# Design review: an antibody Fv against a Cytophagales YceI family protein

The surface that this antibody Fv covers on its target, a YceI family protein from Cytophagales, draws on both ends of the target sequence. It combines a short strand and helix near the N-terminus with strands and loops near the C-terminus.

Target sequence: MTIIFNYLFTQTRDGFITRVPVRIQAGGLLEKGINLDTFNLNGVDLHQWMGKSLDVDIEGGIYSISGLADQ

Starting heavy and light chains: VH: QVQLVQSGAEVKKPGSSVKVSCKASGGSISHSLFSWVRQAPGQGLEYLGYIIVVFAKINYNEKFKGRVTITADKSTSTAYMELSSLRSEDTAVYYCARKLLSSAESGGSLDVWGQGTMVTVSS VL: DVVMTQSPLSLPVTLGQPASISCRSSQSLQRSNGNNYLNWFQQRPGQSPRRLIYKASNRASGVPDRFSGSGSGTDFTLKISRVEAEDVGVYYCMQDRQDPWTFGQGTKLEIK

Structure prediction before any mutation:
Amino acid sequence: MTIIFNYLFTQTRDGFITRVPVRIQAGGLLEKGINLDTFNLNGVDLHQWMGKSLDVDIEGGIYSISGLADQ
Amino acid sequence: QVQLVQSGAEVKKPGSSVKVSCKASGGSISHSLFSWVRQAPGQGLEYLGYIIVVFAKINYNEKFKGRVTITADKSTSTAYMELSSLRSEDTAVYYCARKLLSSAESGGSLDVWGQGTMVTVSS
Amino acid sequence: DVVMTQSPLSLPVTLGQPASISCRSSQSLQRSNGNNYLNWFQQRPGQSPRRLIYKASNRASGVPDRFSGSGSGTDFTLKISRVEAEDVGVYYCMQDRQDPWTFGQGTKLEIK
């Protein structure tokens, strides 16, 4: 399914906070409310995802992000 | 344990609108995705769209985007689908179906279905 | 849109014999995690659809083990090892890899 980045993350001055439990590609679980003091996670620059639609699957309350949505 | 109970059958005239309800039992719907699927008599399944309740985020099948409106009311645990500018081709059974986002068995979509709502469009 | 093509559209089967239904997608249903986002549904006469298989090969809770799913990428198969009278109905594949979610045309299974 397609979900906009800003539904899953809140931007902070120095990074992002997760709004829901997420996995970024094959990465580990990031619980809700985790502060990401980095923009590079599992080979992904999260700045490049800001404001964009993501390709997401939701299982067991976890939002698994595989990348930018096609189109 | 979750059940989806839909509103009753409706007979509508061309050019009117219909709003079908889908009430969920068994707790909060905030962590649910509700989708709508229709089936014309003797035909296959056709997807209309879904809502992710916690975000109020809606995805429509582009075929219906101008005529379909999908909503949810967390206070009543009810999802809605409204189809406007009805035509005879819209005669179908309309199903709601759910994906429970918090369930470990939620790896696929549409794990629970409502009983269906027959909508007949005739002059 | 991802086009889902089922084969055959009509499947007469003798009781106790195996049945096999093919589903092909116009695009890969696989994600980078290796999972294939393909579902199988059964609709018995006069009933709502019921999910049989999710992620191509996982049997949904309460589904008999005579049902199995296989395949990856663009080619998928639903198998019934021994058809029973209660298996009469229409079978649909559906992809949930990409919006909008799309169904196959359906395969009507009938007992000879």
């Amino acid at each position: 399914m397609t979900i906009i980045f800003n539904y899953l993350f809140t931007q902070t001055r120095d990074g992002f906070i997760t709004r829901v439990p997420v996995r970024i590609q094959a990465g580990g679980l990031l619980e809700k409310g985790i502060n990401l003091d980095t923009f590079n996670l599992n080979g992904v620059d999260l700045h490049q995802w800001m404001g964009k639609s993501l390709d997401v699957d939701i299982e067991g309350g976890i939002y698994s992000i595989s990348g930018l949505a096609d189109q | 344990q979750v059940q989806l109970v839909q509103s009753g059958a409706e007979v509508k005239k061309p050019g009117s609108s219909v709003k079908v309800s889908c009430k969920a039992s068994g707790g909060s719907i905030s962590h649910s995705l509700f989708s709508w699927v229709r089936q014309a008599p003797g035909q296959g399944l056709e997807y209309l769209g879904y809502i992710i309740v916690v975000f109020a985020k809606i995805n429509y099948n582009e075929k219906f985007k101008g005529r379909v409106t999908i909503t949810a009311d967390k206070s009543t645990s009810t999802a809605y689908m409204e189809l406007s500018s009805l035509r005879s081709e819209d005669t179908a059974v309309y199903y709601c179906a759910r994906k429970l986002l918090s369930s470990a068995e939620s790896g696929g979509s549409l794990d629970v279905w409502g009983q269906g709502t027959m909508v007949t469009v005739s002059s | 849109d991802v086009v889902m093509t089922q084969s055959p559209l009509s499947l007469p089967v003798t009781l106790g014999q195996p049945a096999s239904i093919s589903c092909r997608s116009s695009q890969s249903l696989q994600r980078s995690n290796g999972n294939n986002y393909l579902n199988w549904f059964q609709q018995r006469p006069g009933q709502s659809p019921r999910r049989l298989i999710y992620k191509a090969s996982n049997r949904a809770s309460g589904v008999p083990d005579r049902f199995s799913g296989s395949g990856s990428g663009t080619d998928f198969t639903l198998k019934i090892s021994r058809v029973e009278a209660e298996d009469v109905g229409v079978y649909y594949c559906m992809q949930d890899r990409q919006d909008p979610w799309t169904f196959g045309q359906g395969t009507k299974l009938e007992i000879k």

All structures and binding outcomes here are computational predictions, with no experimental measurement behind them. Numbering runs sequentially along each chain instead of following an antibody scheme, and binder residues are marked heavy or light. Each mutant is compared with the parent sequence, the best design at that point.

## 1. Heavy K99Y and light Y37F

Heavy K99Y in CDR-H3 and light Y37F in CDR-L1 are together predicted to hurt binding. The first trades a positive charge for an aromatic ring, and the second removes a hydroxyl. Neither the starting design nor the mutant can be placed reliably on the target, so contacts offer no explanation. Both substitutions are dropped.

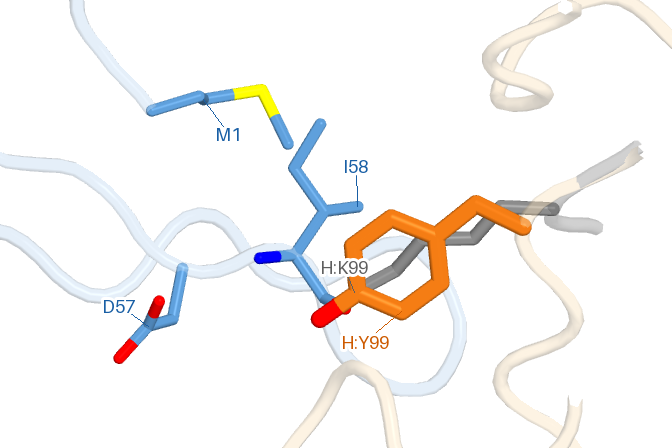
Heavy K99Y is shown with the old side chain in gray, the new one in orange, and target Met1, Asp57 and Ile58 in blue. Throughout, dashed lines are the polar contacts of just the one model drawn; the text counts only contacts that most of the models share.

## 2. Heavy L101Y

Predicted binding deteriorates after heavy L101Y. A branched aliphatic side chain in CDR-H3 becomes a larger phenol, but the pose remains uncertain and the cause cannot be traced. The parent sequence keeps its leucine.

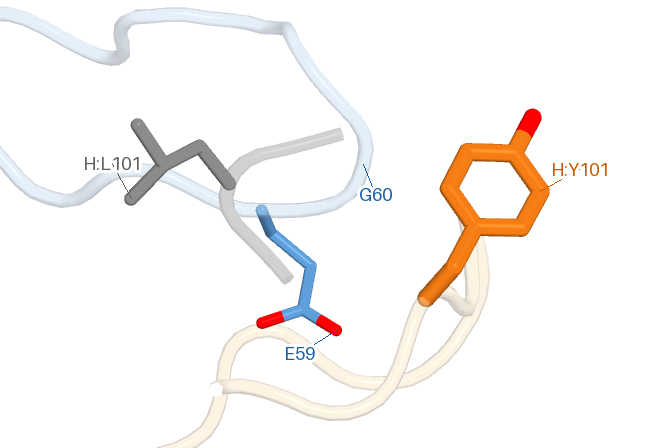
Heavy L101Y appears near target Glu59 and Gly60, with the old binder laid onto the new pose.

## 3. Heavy F55L

Following heavy F55L in CDR-H2, the target is expected to be bound better than by the parent sequence. A credible pose emerges, with heavy Leu55 nestled against target Ile3, Tyr7, Leu8 and Tyr63. These residues form a hydrophobic patch where helix meets strands, and leucine plausibly fits it more easily than a broad, rigid phenyl ring. The substitution is carried forward.

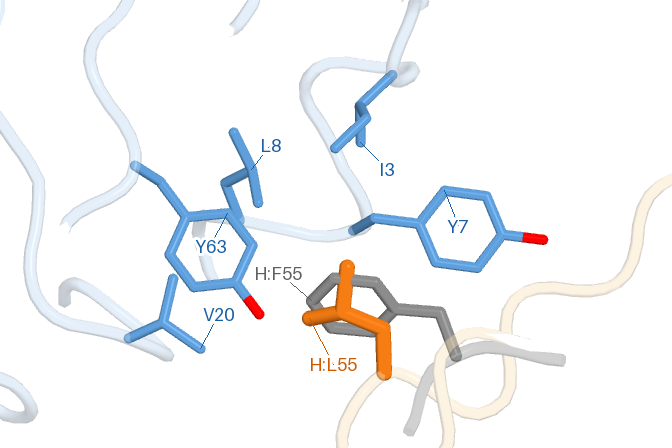
Heavy F55L is drawn among target Ile3, Tyr7, Leu8, Val20 and Tyr63.

## 4. Heavy V54L and heavy K57M

The predicted affinity conferred by heavy V54L and K57M, both in CDR-H2, exceeds that of the parent sequence. Heavy Val54 only grazes target Tyr63, while the longer leucine also brushes target Val20. Heavy Met57 lies against target Ile3 and Tyr7, as the lysine does.

Methionine may help by offering similar reach without bringing a charge to the hydrophobic patch, though the effects of the two substitutions cannot be separated. Both are kept.

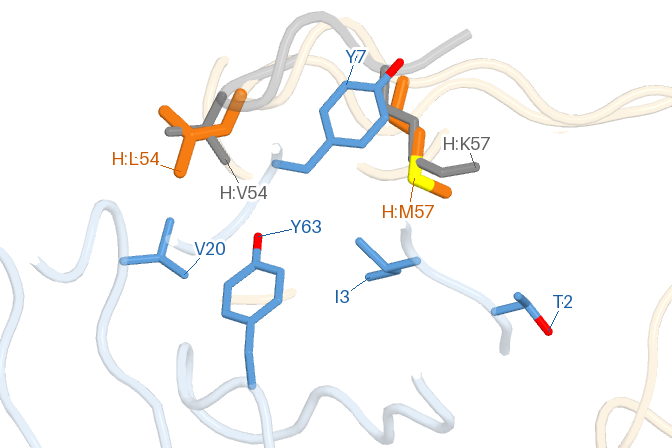
Heavy K57M and V54L are shown with target Thr2, Ile3, Tyr7, Val20 and Tyr63.

## 5. Heavy L54H and light R31H

For heavy L54H with light R31H, the computed verdict is an impaired binder. Heavy His54 replaces leucine's glancing contacts with a hydrogen bond to target Tyr63, while neighboring heavy Leu55 loses its packing against target Ile3. In CDR-L1, light His31 stays against target Asp55 and hydrogen-bonds to target Ser66, but lacks arginine's salt bridge. Light Arg97 pairs with target Asp55 instead.

The new polar bonds may not repay the disturbed hydrophobic packing. Neither substitution is retained.

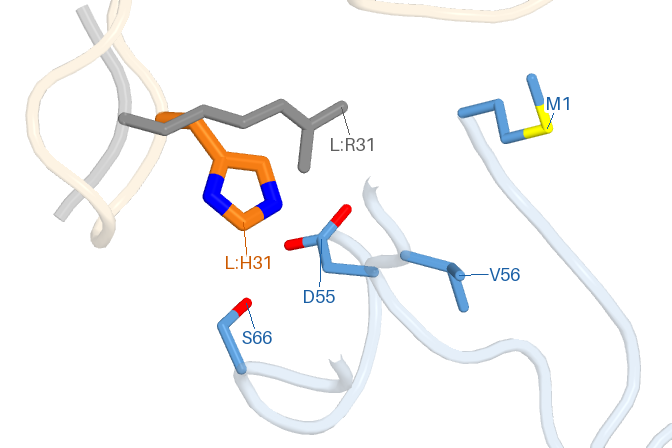
Light R31H is shown beside target Met1, Asp55, Val56 and Ser66.

## 6. Heavy L55F and light R31N

For the mutant carrying heavy L55F and light R31N, predicted affinity declines sharply. The restored heavy Phe55 meets target Tyr7, Leu8, Val20 and Tyr63 but misses Ile3. Light Asn31 only skims target Asp55 and Ser66, and the salt bridge to Asp55 again passes to light Arg97.

The result agrees with the preference for leucine in mutant 3, although the shorter side chain at light 31 may share the blame. The parent sequence stands.

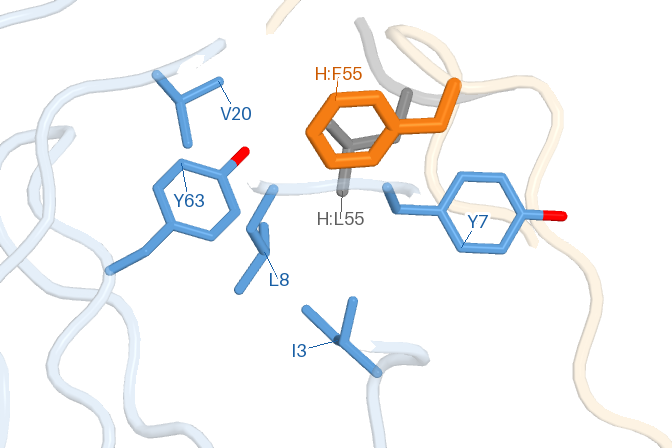
Heavy L55F is drawn with target Ile3, Tyr7, Leu8, Val20 and Tyr63.

## 7. Heavy L54I

Heavy L54I is predicted neither to help nor to hurt binding appreciably. Isoleucine keeps the faint contact with target Tyr63 and loses the one with Val20, while light Asn35 gains a hydrogen bond to target Asp57. Heavy 54 seems to sit at the rim of the patch, where either isomer serves. Leucine stays.

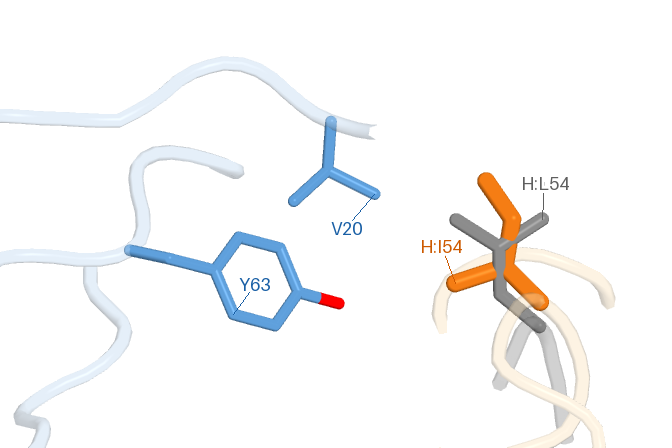
Heavy L54I appears next to target Val20 and Tyr63.

## 8. Heavy L101A

Modelled binding deteriorates greatly after heavy L101A. In the parent sequence, heavy Leu101 rests on target Ile58, and its backbone hydrogen-bonds to the backbones of target Gly60 and Gly61. Alanine retains only faint contact with that stretch.

Alanine has the same backbone groups, so the loss of those bonds suggests that the leucine side chain holds CDR-H3 in position. New packing of heavy Leu54 against target Val20 and light Asn33 against target Ser66 does not compensate, and the mutant is discarded.

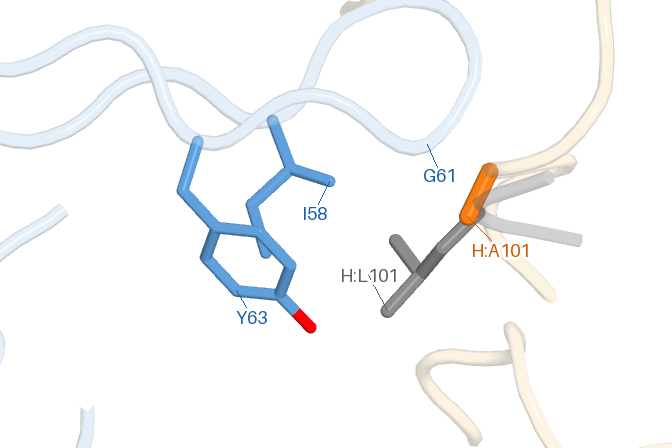
Heavy L101A is shown with target Ile58, Gly61 and Tyr63.

## 9. Heavy M57K and light Y37F

Following heavy M57K and light Y37F, the target is expected to be bound less well than by the parent sequence. Heavy Lys57 preserves the contacts with target Ile3 and Tyr7 and adds a hydrogen bond to the backbone of target Thr2. Light Phe37 still leans on target Asp57 but cannot make tyrosine's hydrogen bond to it. Elsewhere, light Arg31 gains contacts with target Val56 and Asp57, and light Arg97 forms a salt bridge with target Asp55.

The cost could come from the returning charge, the missing hydroxyl or both. Neither substitution is kept.

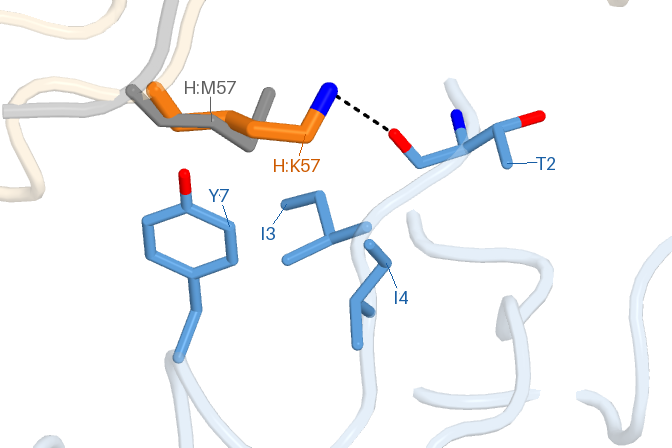
Heavy M57K is drawn beside target Thr2, Ile3, Ile4 and Tyr7.

## 10. Heavy Y50P

The computed verdict on heavy Y50P in CDR-H2 is a severely impaired binder. Direct contact is marginal either way, with tyrosine brushing target Thr2 and proline brushing target Met1. However, heavy Leu55 comes off target Ile3. Gains elsewhere, including hydrogen bonds from heavy Asn59 and light Arg31 to the target backbone, bring no rescue.

Proline restricts the backbone and lacks an amide hydrogen, so it may distort the support for CDR-H2. Tyrosine stays.

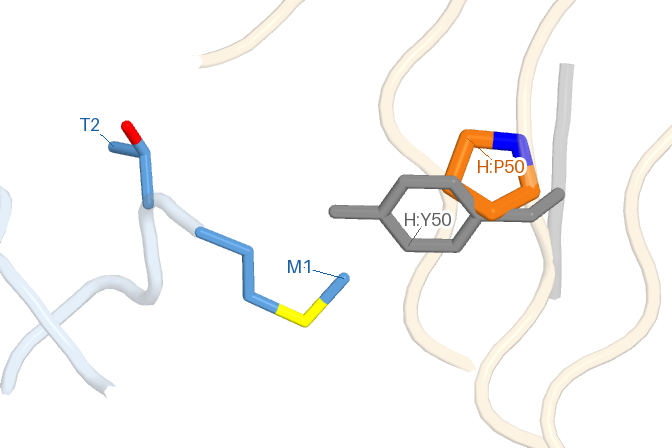
Heavy Y50P is shown near target Met1 and Thr2.

## 11. Heavy I52A

The predicted affinity conferred by heavy I52A in CDR-H2 trails far behind that of the parent sequence. Heavy Ile52 lightly contacts target Met1, Ile3, Ile58 and Tyr63, whereas alanine makes no lasting contact. Heavy Tyr50 settles against target Met1, but light Tyr37 loses its packing against target Asp57, and light Lys55 its salt bridge with target Glu59.

Isoleucine probably fills space between the target's N-terminal and C-terminal segments, helping to seat the whole Fv. It is retained.

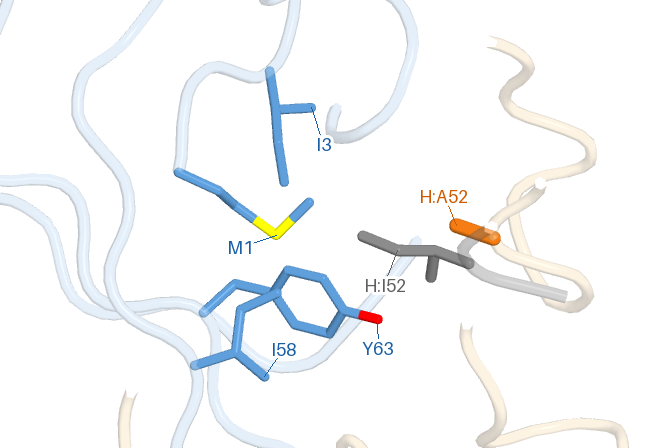
Heavy I52A is drawn among target Met1, Ile3, Ile58 and Tyr63.

## 12. Heavy L33R and light R97M

With heavy L33R in CDR-H1 and light R97M in CDR-L3, computed affinity declines. Heavy Leu33 sits snugly against target Met1, which arginine only grazes. Light Met97 gives up arginine's slight contact with target Asp55. Heavy Tyr50 and Ser106 gain packing against target Met1 and Glu59, respectively, while light Tyr37 loses its packing against target Asp57.

Adding a charge beside a nonpolar residue and removing one near an acid could each be harmful. Both substitutions are dropped.

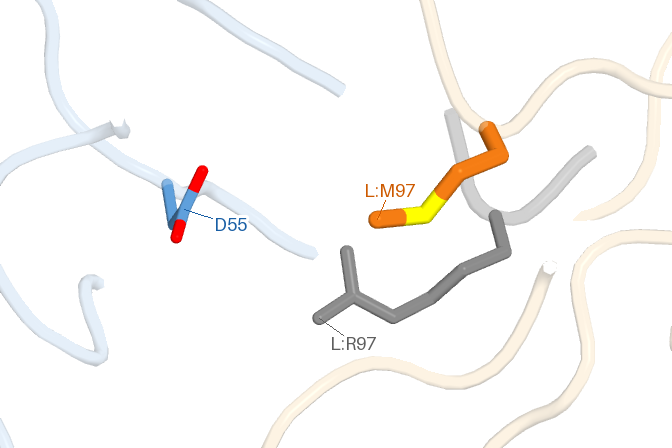
Light R97M appears with target Asp55.

## 13. Light R31M and light S32N

Light R31M and S32N in CDR-L1 are together predicted to help binding. Light Met31 forgoes arginine's salt bridge and lies along target Asp55 and Val56. Light Asn32, like the serine, just reaches target Ser66. Light Arg97 takes up the salt bridge with target Asp55, and heavy Tyr50 closes on target Met1.

Methionine may cover the strand well while light Arg97 supplies the charge. That salt bridge also appears in mutants 5, 6 and 9, so it does not guarantee a gain. Both substitutions are carried forward, with their separate contributions unknown.

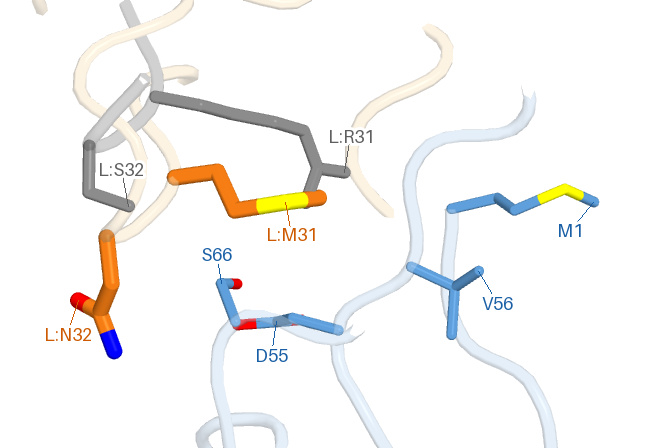
Light R31M and S32N are shown with target Met1, Asp55, Val56 and Ser66.

## 14. Heavy L100D and light Y37L

Following heavy L100D and light Y37L, the target is expected to be bound better than by the parent sequence. Heavy 100, in CDR-H3, makes no persistent target contact as either residue. Light Leu37 abandons tyrosine's hydrogen bond and packing with target Asp57 and only brushes target Met1. Light Lys55 loses its salt bridges to target Asp57 and Glu59, and heavy Leu55 its packing against target Tyr63.

In exchange, heavy Gly107 forms a backbone-to-backbone hydrogen bond with target Ile58, heavy Leu33 presses against target Met1, and light Met31 extends to target Asp57. The loops may be settling more favorably on the strand, but the contacts do not clearly explain the gain. Both substitutions are kept.

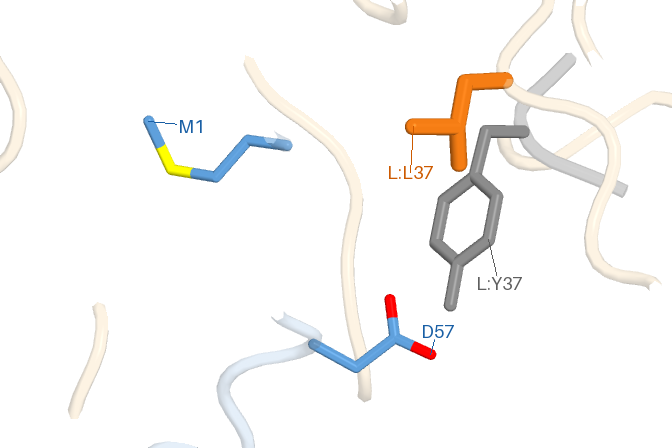
Light Y37L is drawn beside target Met1 and Asp57.

## 15. Light R97G

For the light R97G mutant, predicted affinity declines steeply. Light Arg97 forms salt bridges with target Asp55 and Asp70, whereas glycine merely skims target Thr2. Light Met31 also loses its packing against target Val56 and Asp57, and light Asn33 its hydrogen bond to that aspartate, although heavy Ser106 gains one.

The arginine appears both to complement the acidic surface and to keep CDR-L1 seated. It stays.

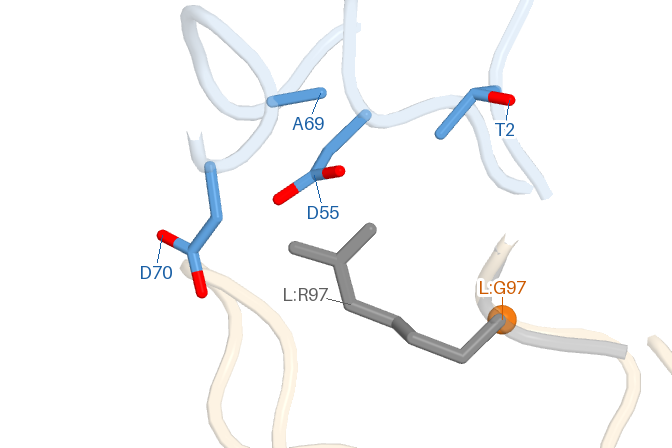
Light R97G is shown with target Thr2, Asp55, Ala69 and Asp70.

## The final design

The best design is mutant 14, which carries heavy V54L, F55L, K57M and L100D with light R31M, S32N and Y37L. It is predicted to bind far better than the starting design, and its interface is modelled with confidence.

Final sequence: VH: QVQLVQSGAEVKKPGSSVKVSCKASGGSISHSLFSWVRQAPGQGLEYLGYIIVLLAMINYNEKFKGRVTITADKSTSTAYMELSSLRSEDTAVYYCARKDLSSAESGGSLDVWGQGTMVTVSS VL: DVVMTQSPLSLPVTLGQPASISCRSSQSLQMNNGNNLLNWFQQRPGQSPRRLIYKASNRASGVPDRFSGSGSGTDFTLKISRVEAEDVGVYYCMQDRQDPWTFGQGTKLEIK

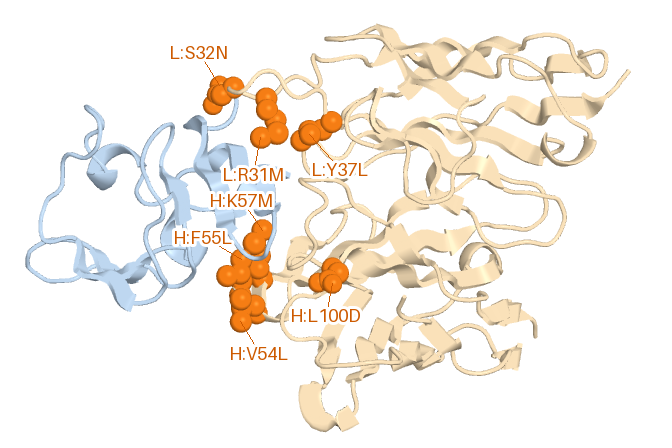
The whole final complex is shown with the target in pale blue, the binder in pale orange, and side chains that differ from the start as orange spheres.

## What this target wants from a binder

Over the target's N-terminal patch, the predictions favor uncharged, hydrophobic side chains. Heavy Leu33, Tyr50 and Ile52 surround target Met1, while heavy Leu55 and Met57 cover target Ile3 and Tyr7, with the leucine also reaching Leu8. Leucine is preferred to phenylalanine at heavy 55, and heavy 54 accepts leucine or isoleucine.

Along target Ile58 to Gly61, they favor backbone pairing through heavy Leu101, Ser103 and Gly107, apparently braced by the leucine side chain. At the acidic surface, they favor light Arg97 bridging target Asp55 and Asp70, with light Met31 lying along the strand and light Asn32, Asn33 and Asn35 supplying hydrogen bonds. Some salt bridges are dispensable, since those of light Arg31 and Lys55 disappear in improved mutants.

Preferences at heavy 33, 57 and 100 and light 31, 32 and 37 rest on paired substitutions and are less certain. The clearest things to avoid are proline at heavy 50, alanine at heavy 52 or 101, and glycine at light 97, each of which alone causes a large predicted loss.